# A nanobody against the acyl carrier protein of Brochothrix thermosphacta

Target, acyl carrier protein from Brochothrix thermosphacta: MENEIKQIISDVSKVAMTEVHEDAELGNDLAIDSLDLLDVVTELEKKYQIDIPAEDMTDFITVKDIITAVQNTVKSNE

Starting nanobody, numbered sequentially along its chain: QVQLQESGGGLVQAGGSLRLSCAASRSIDDFALMNWYRQPPGMQRELVATIYIRGRIKYADSVKGRFTISRDRARNTVYLQMNSLKPEDTGVYYCNALEWDESRGQFVLYWGQGTQVTVSS

Computed backbone of the complex, before any changes:
Amino acid sequence: MENEIKQIISDVSKVAMTEVHEDAELGNDLAIDSLDLLDVVTELEKKYQIDIPAEDMTDFITVKDIITAVQNTVKSNE
Amino acid sequence: QVQLQESGGGLVQAGGSLRLSCAASRSIDDFALMNWYRQPPGMQRELVATIYIRGRIKYADSVKGRFTISRDRARNTVYLQMNSLKPEDTGVYYCNALEWDESRGQFVLYWGQGTQVTVSS
């Protein structure tokens, strides 16, 4: 799951997979813009058939925050 | 800063229709997405519909086929057309908008104050 999420971030945002580590800040370290981040969320929602709450998206600072939100949302749907 | 103002709520008989409006104080193209939520009496707020900036739309299962979210960019307004209303649709309807804040490097969420919808049997 974690590597699949990182791969989606890498592919959508055109950031090398080697740079997509958990502690990387989406804006400051990876320079991911808002449209790319929204596209990442959209692809993750499609892949896992989940709806990520907009409230959780306000907490997206690092790659780990995205991974955690997907994991928690998948777990809640079980 | 953004202000969101909902309007169009009211009392309607079951089977009726109502259109809610959410007017934004600036261009709705600034937002990654906008939502309609509702809070039934004594219950938690629940998602009703989402419209993304790129045009993707989602609905809660309970409203699919009856409700339609749309937008008018010229009026900076998002709508919720509610058809075949049921007493279960009663609640306070809230609009919100998700925006990327460049200075913080984060999404922020703006909420409206809500509009009451009451569906009588």

Everything said here about structures and binding came from computational prediction rather than measurement.

## CDR3, CDR1 and the surface around the target's Met57

The first mutant had leucine in place of Phe107, a CDR3 residue that rested on the target's Leu37, Met57 and Thr58. In the predictions, this mutation appeared to impair binding relative to the starting design, which remained the reference. Leucine still reached Leu37 and Met57 but lost Thr58. The binder's Leu33, Tyr37 and Leu98 made new contacts, but these seemingly did not replace a broad aromatic ring.

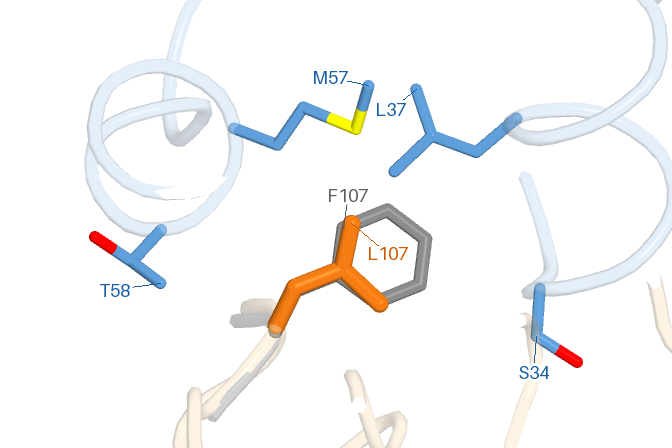
Leucine in place of Phe107 beside the target's Ser34, Leu37, Met57 and Thr58, with the old side chain gray, the new one orange and target residues blue. Throughout, dashed lines are the polar contacts of just the one model drawn; the text follows the consensus of the predictions, so the two can differ.

Next came phenylalanine in place of Leu33, a CDR1 residue that only grazed the target's Leu38, Ala54 and Met57. Bearing this substitution, the binder was predicted to bind less strongly. The ring packed on Ala54 and Met57, but the binder's Ala32 left the target's Leu38, and its Tyr52 and Gln106 lost their hydrogen bonds. The extra bulk may have disturbed the surrounding fit.

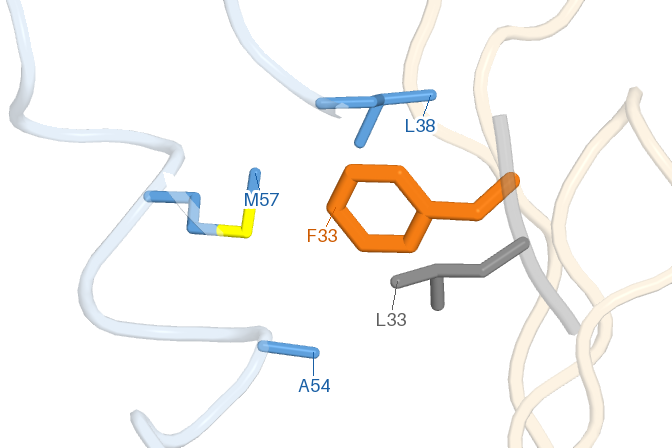
Phenylalanine in place of Leu33, with the target's Leu38, Ala54 and Met57.

Another mutant had alanine in place of Val108, which sat in CDR3 and scarcely reached the target's Thr58. This variant probably bound about equally, according to the model. Alanine was just as marginal a contact, so the missing methyl groups had presumably contributed little.

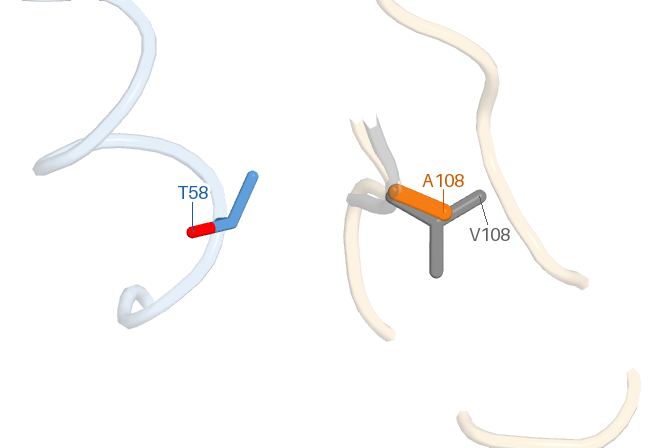
Alanine in place of Val108, with the target's Thr58.

Threonine in place of Val108 put a polar side chain of similar shape at the same edge of the interface. Following this mutation, the binder was expected to bind about as strongly as before. Threonine also only brushed the target's Thr58, suggesting that neither modest shrinkage nor a hydroxyl mattered here. Neither mutation was kept.

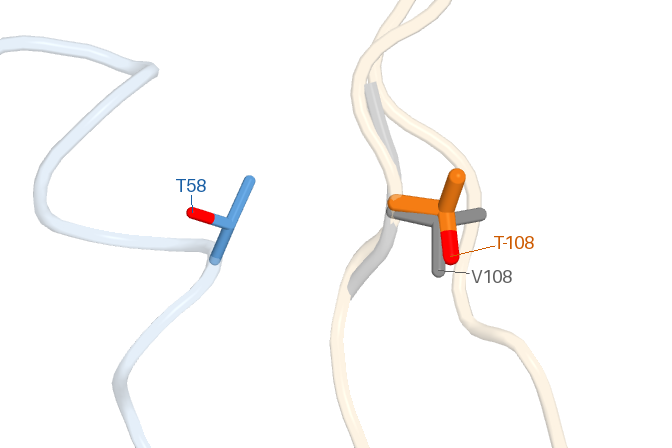
Threonine in place of Val108, with the target's Thr58.

## The target's Leu38 and its surroundings

One mutant combined tryptophan in place of Tyr52 with isoleucine in place of Leu98. In CDR2, Tyr52 had lain against the target's Leu38 and hydrogen-bonded to its Glu45, while Leu98 in CDR3 had touched its Met57. With both mutations, the modelled binder appeared to bind far less tightly. No reliable binding arrangement emerged, so there were no new contacts to interpret. The larger ring, the shifted branch point or both could have spoiled the fit.

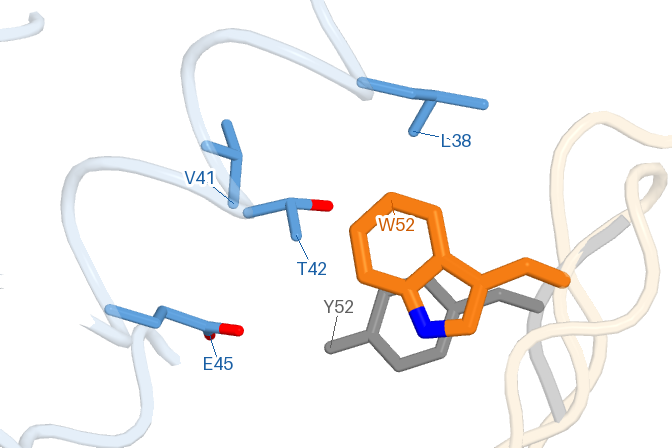
Tryptophan in place of Tyr52, with the target's Leu38, Val41, Thr42 and Glu45.

Isoleucine in place of Ala32 enlarged a CDR1 side chain that already touched the target's Leu38. With this mutation made, predicted binding was likely to be better, and the mutant became the reference. Ile32 kept the same partner, and its larger hydrocarbon surface probably covered that leucine more fully. The gain came even though the binder's Tyr52 lost its hydrogen bond to the target's Glu45 and the binder's Arg56 stopped packing on the target's Thr42.

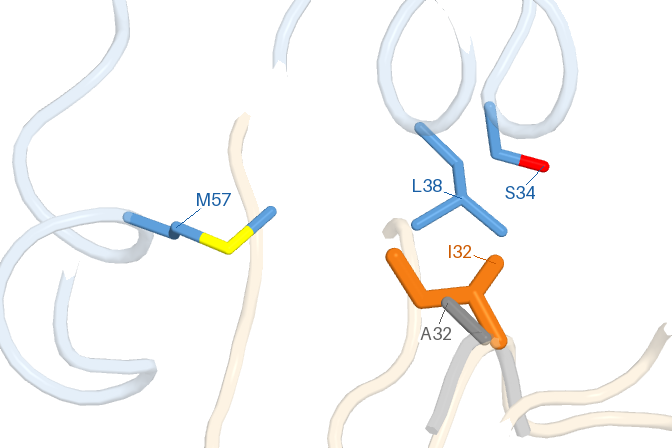
Isoleucine in place of Ala32, with the target's Ser34, Leu38 and Met57.

Glutamine in place of Asn35 then lengthened a CDR1 amide that made only glancing contact with the target's Ala54. This mutation appeared to improve computed binding and joined Ile32 in the reference. Glutamine still hardly touched Ala54, and the binder's framework Tyr37 lost its hydrogen bond to the target's Glu55. The contacts did not explain the gain.

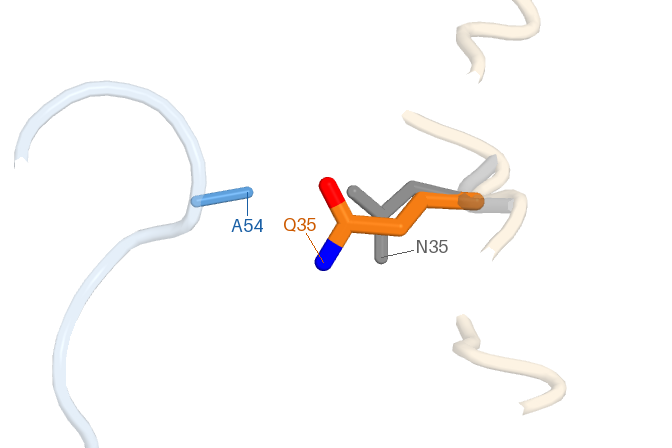
Glutamine in place of Asn35, with the target's Ala54.

The next mutant carried tyrosine in place of Arg54 and isoleucine in place of Trp100. Arg54 in CDR2 had formed a salt bridge with the target's Asp39, and Trp100 in CDR3 had covered its Ser34 and Leu37. Bearing these substitutions, the binder was predicted to bind much less strongly. The model could not place it on the target with confidence. A charge pair and a large aromatic surface had been removed together, so neither could be singled out.

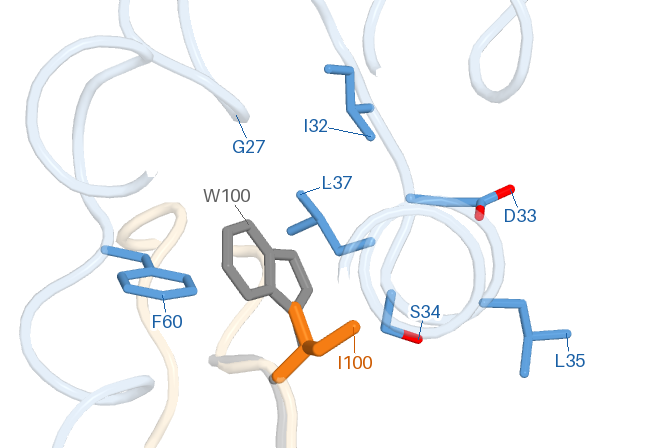
Isoleucine in place of Trp100, laid onto the earlier design's pose, with the target's Gly27, Ile32, Asp33, Ser34, Leu35, Leu37 and Phe60.

Aspartate in place of Tyr52 altered a residue whose remaining partner in the reference was the target's Leu38. This variant probably bound about equally, by prediction, and was not adopted. Asp52 still touched Leu38. The binder's Arg56 gained a salt bridge to the target's Asp39 and packing on its Thr42, while the binder's Phe107 reached the target's Ser34. These additions may have offset the loss of the ring.

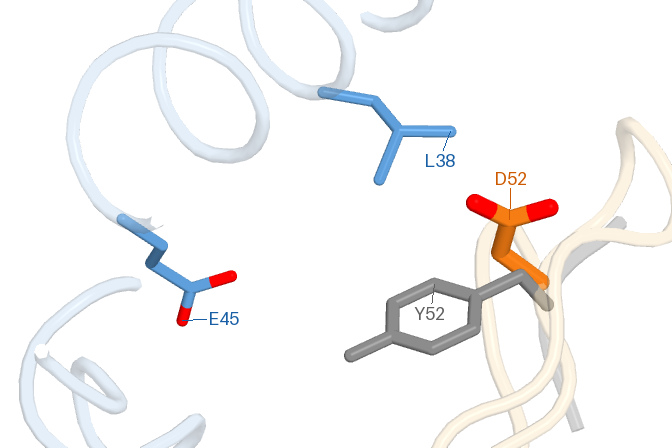
Aspartate in place of Tyr52, with the target's Leu38 and Glu45.

Tryptophan in place of Tyr52 was then tried alone, at the same contact with the target's Leu38. Following this mutation, the binder was expected to bind more weakly. Tryptophan kept that contact, but the binder's Lys58 lost its salt bridge to the target's Glu45. Since both tyrosine and aspartate were tolerated, the bulkier ring may have crowded its neighbors. It may also have contributed to the decline seen when it was paired with Ile98.

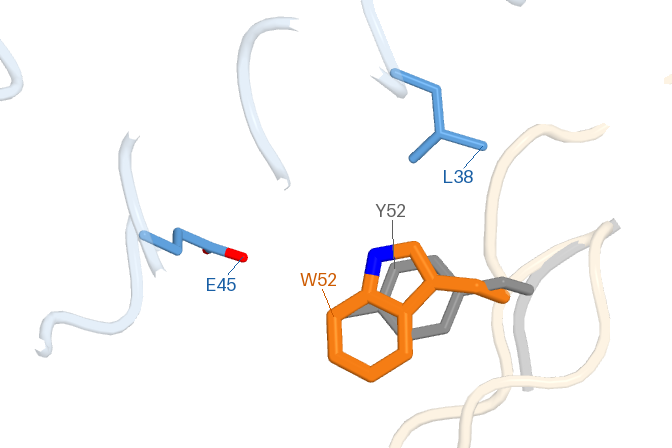
Tryptophan in place of Tyr52, with the target's Leu38 and Glu45.

Histidine in place of Ile32 was next combined with aspartate in place of Tyr52. Both old residues had rested on the target's Leu38. With this pair, the binder appeared to bind more tightly in the model, and the mutant became the reference, retaining Gln35.

Both new residues kept contact with Leu38, and His32 also packed against the target's Ser34 and hydrogen-bonded to it. The binder's Arg54 added packing on the target's Asp39, Arg56 formed a salt bridge with that aspartate, and framework Leu47 reached the target's Asp51. Because Asp52 alone had made little difference, histidine probably supplied the gain, though it was never tried without Asp52. Its ring, both flat and polar, suited a spot where a leucine lay beside a serine.

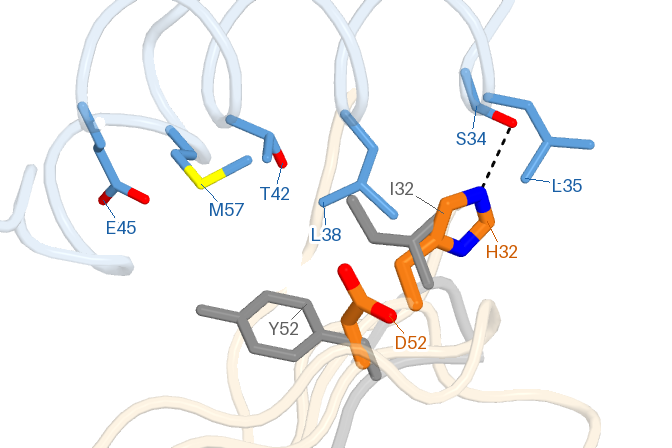
Histidine in place of Ile32 and aspartate in place of Tyr52, with the target's Ser34, Leu35, Leu38, Thr42, Glu45 and Met57.

## CDR2 and the target's acidic residues

Arginine in place of Lys58 preserved the charge of a CDR2 residue that formed salt bridges with the target's Glu45 and Asp51. With this mutation made, predicted binding was likely to be comparable, so lysine stayed. Arginine kept the bridge to Asp51, merely packed on Glu45, and hydrogen-bonded to the backbone of the target's Ile50 in a loop. The exchange of polar interactions seemed roughly even.

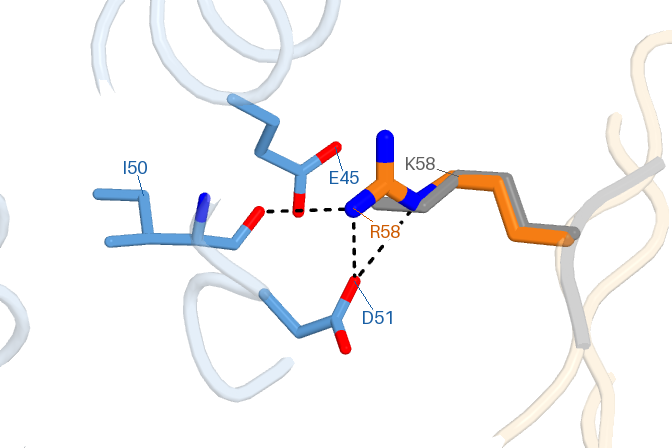
Arginine in place of Lys58, with the target's Glu45, Ile50 and Asp51.

Methionine in place of Arg54 removed a charge that had paired with the target's Asp39, against which the arginine also packed. This mutation appeared to have no real effect on computed binding and was not kept. Methionine found no lasting partner on the target. The salt bridge was apparently dispensable in this reference, perhaps because the binder's Arg56 also paired with Asp39.

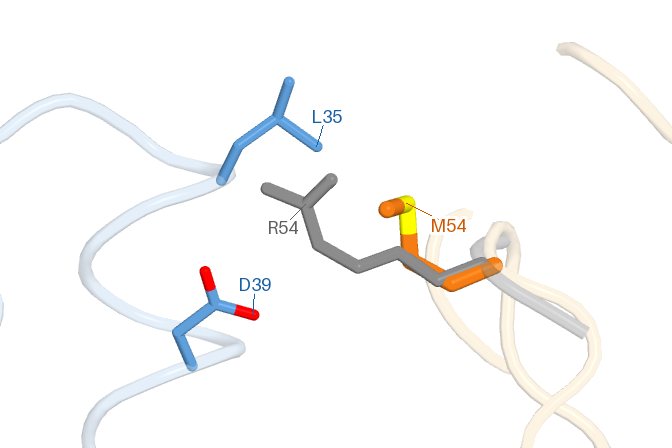
Methionine in place of Arg54, with the target's Leu35 and Asp39.

## The helical surface from the target's Ser34 to Thr58

Glycine in place of Phe107 removed the ring that now spanned the target's Ser34, Leu37, Met57 and Thr58. Bearing this substitution, the binder was predicted to bind less strongly. Glycine made only a backbone-to-backbone hydrogen bond with Thr58. The binder's Trp100 and Lys58 gained contacts, but its His32 left the target's Leu38 and its Gln106 lost the hydrogen bond to Thr58. As with leucine, new contacts elsewhere seemingly could not replace the ring's packing.

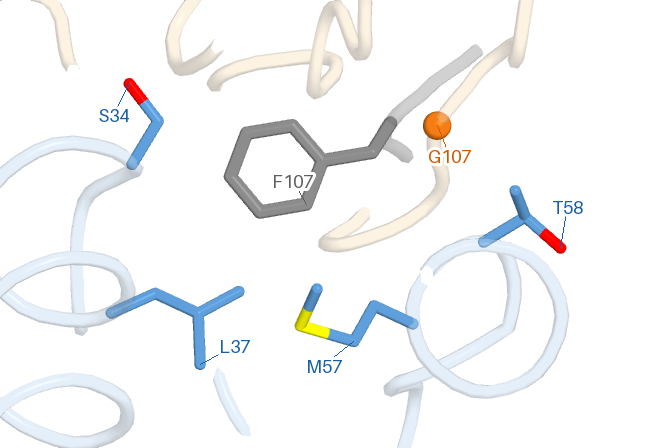
Glycine in place of Phe107, with the target's Ser34, Leu37, Met57 and Thr58.

Valine in place of Ile53 shortened a CDR2 side chain that only skimmed the target's Leu35 and Leu38. This variant probably bound about equally, according to the model, and the reference stood. Valine touched both leucines just as lightly, so the deleted carbon had presumably done little at the interface.

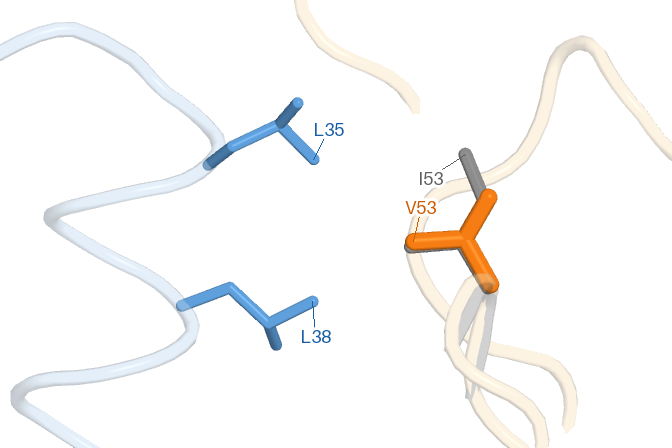
Valine in place of Ile53, with the target's Leu35 and Leu38.

Isoleucine in place of Leu33 was combined with proline in place of Phe107. Leu33 had lightly touched the target's Leu38, Ala54 and Met57, while Phe107 had covered its Ser34, Leu37, Met57 and Thr58. Following these mutations, the binder was expected to bind far more weakly.

Ile33 packed on Leu38 and Met57, but proline retained only Thr58. The binder's Arg45 gained a salt bridge to the target's Glu55, whereas its His32, Arg54 and Gln106 each lost an interaction. Losing the ring probably contributed, as in the other mutants at 107, and proline may have constrained the loop. The share due to Ile33 could not be separated.

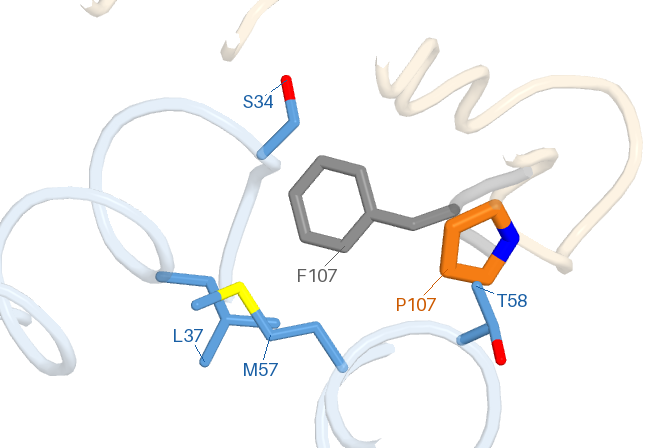
Proline in place of Phe107, with the target's Ser34, Leu37, Met57 and Thr58.

## What this target wanted from a binder

The best design had histidine in place of Ala32, glutamine in place of Asn35 and aspartate in place of Tyr52. It was predicted to bind far better than the starting nanobody, with a confidently modelled interface.

Final sequence: QVQLQESGGGLVQAGGSLRLSCAASRSIDDFHLMQWYRQPPGMQRELVATIDIRGRIKYADSVKGRFTISRDRARNTVYLQMNSLKPEDTGVYYCNALEWDESRGQFVLYWGQGTQVTVSS

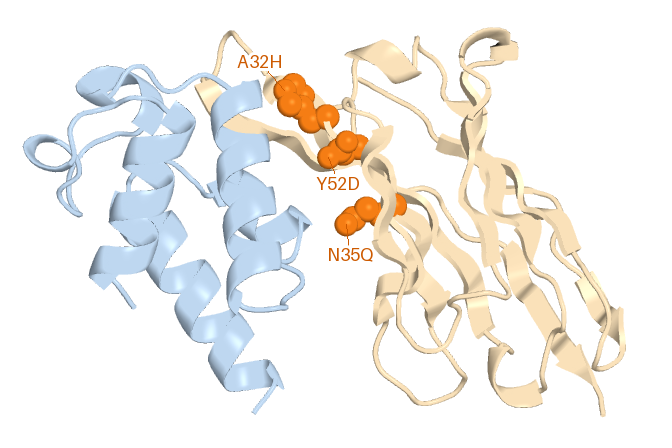
The whole final complex, with the target pale blue, the binder pale orange and side chains that differ from the start as orange spheres.

The predictions favored broad CDR3 packing on the target's helices. Phenylalanine at binder position 107, covering the target's Ser34, Leu37, Met57 and Thr58, outperformed every replacement tried. The binder's Leu98, Trp100, Gln106 and Leu109 extended this surface, though none was mutated alone.

In CDR1, the predictions favored more than alanine at position 32, especially histidine alongside Asp52, which combined packing on the target's Leu38 with a hydrogen bond to its Ser34. Glutamine was preferred at 35 for unclear reasons.

In CDR2, the binder's Arg54, Arg56 and Lys58 faced the target's acidic Asp39, Glu45 and Asp51. Either lysine or arginine served at 58, and the charge at 54 was expendable with Arg56 present. Peripheral positions 53 and 108 tolerated the small changes tried.

The predictions argued against phenylalanine at binder position 33, tryptophan at 52, removing the ring at 107, and changing Arg54 and Trp100 together to tyrosine and isoleucine. They favored filling out an existing contact while preserving the aromatic packing of CDR3.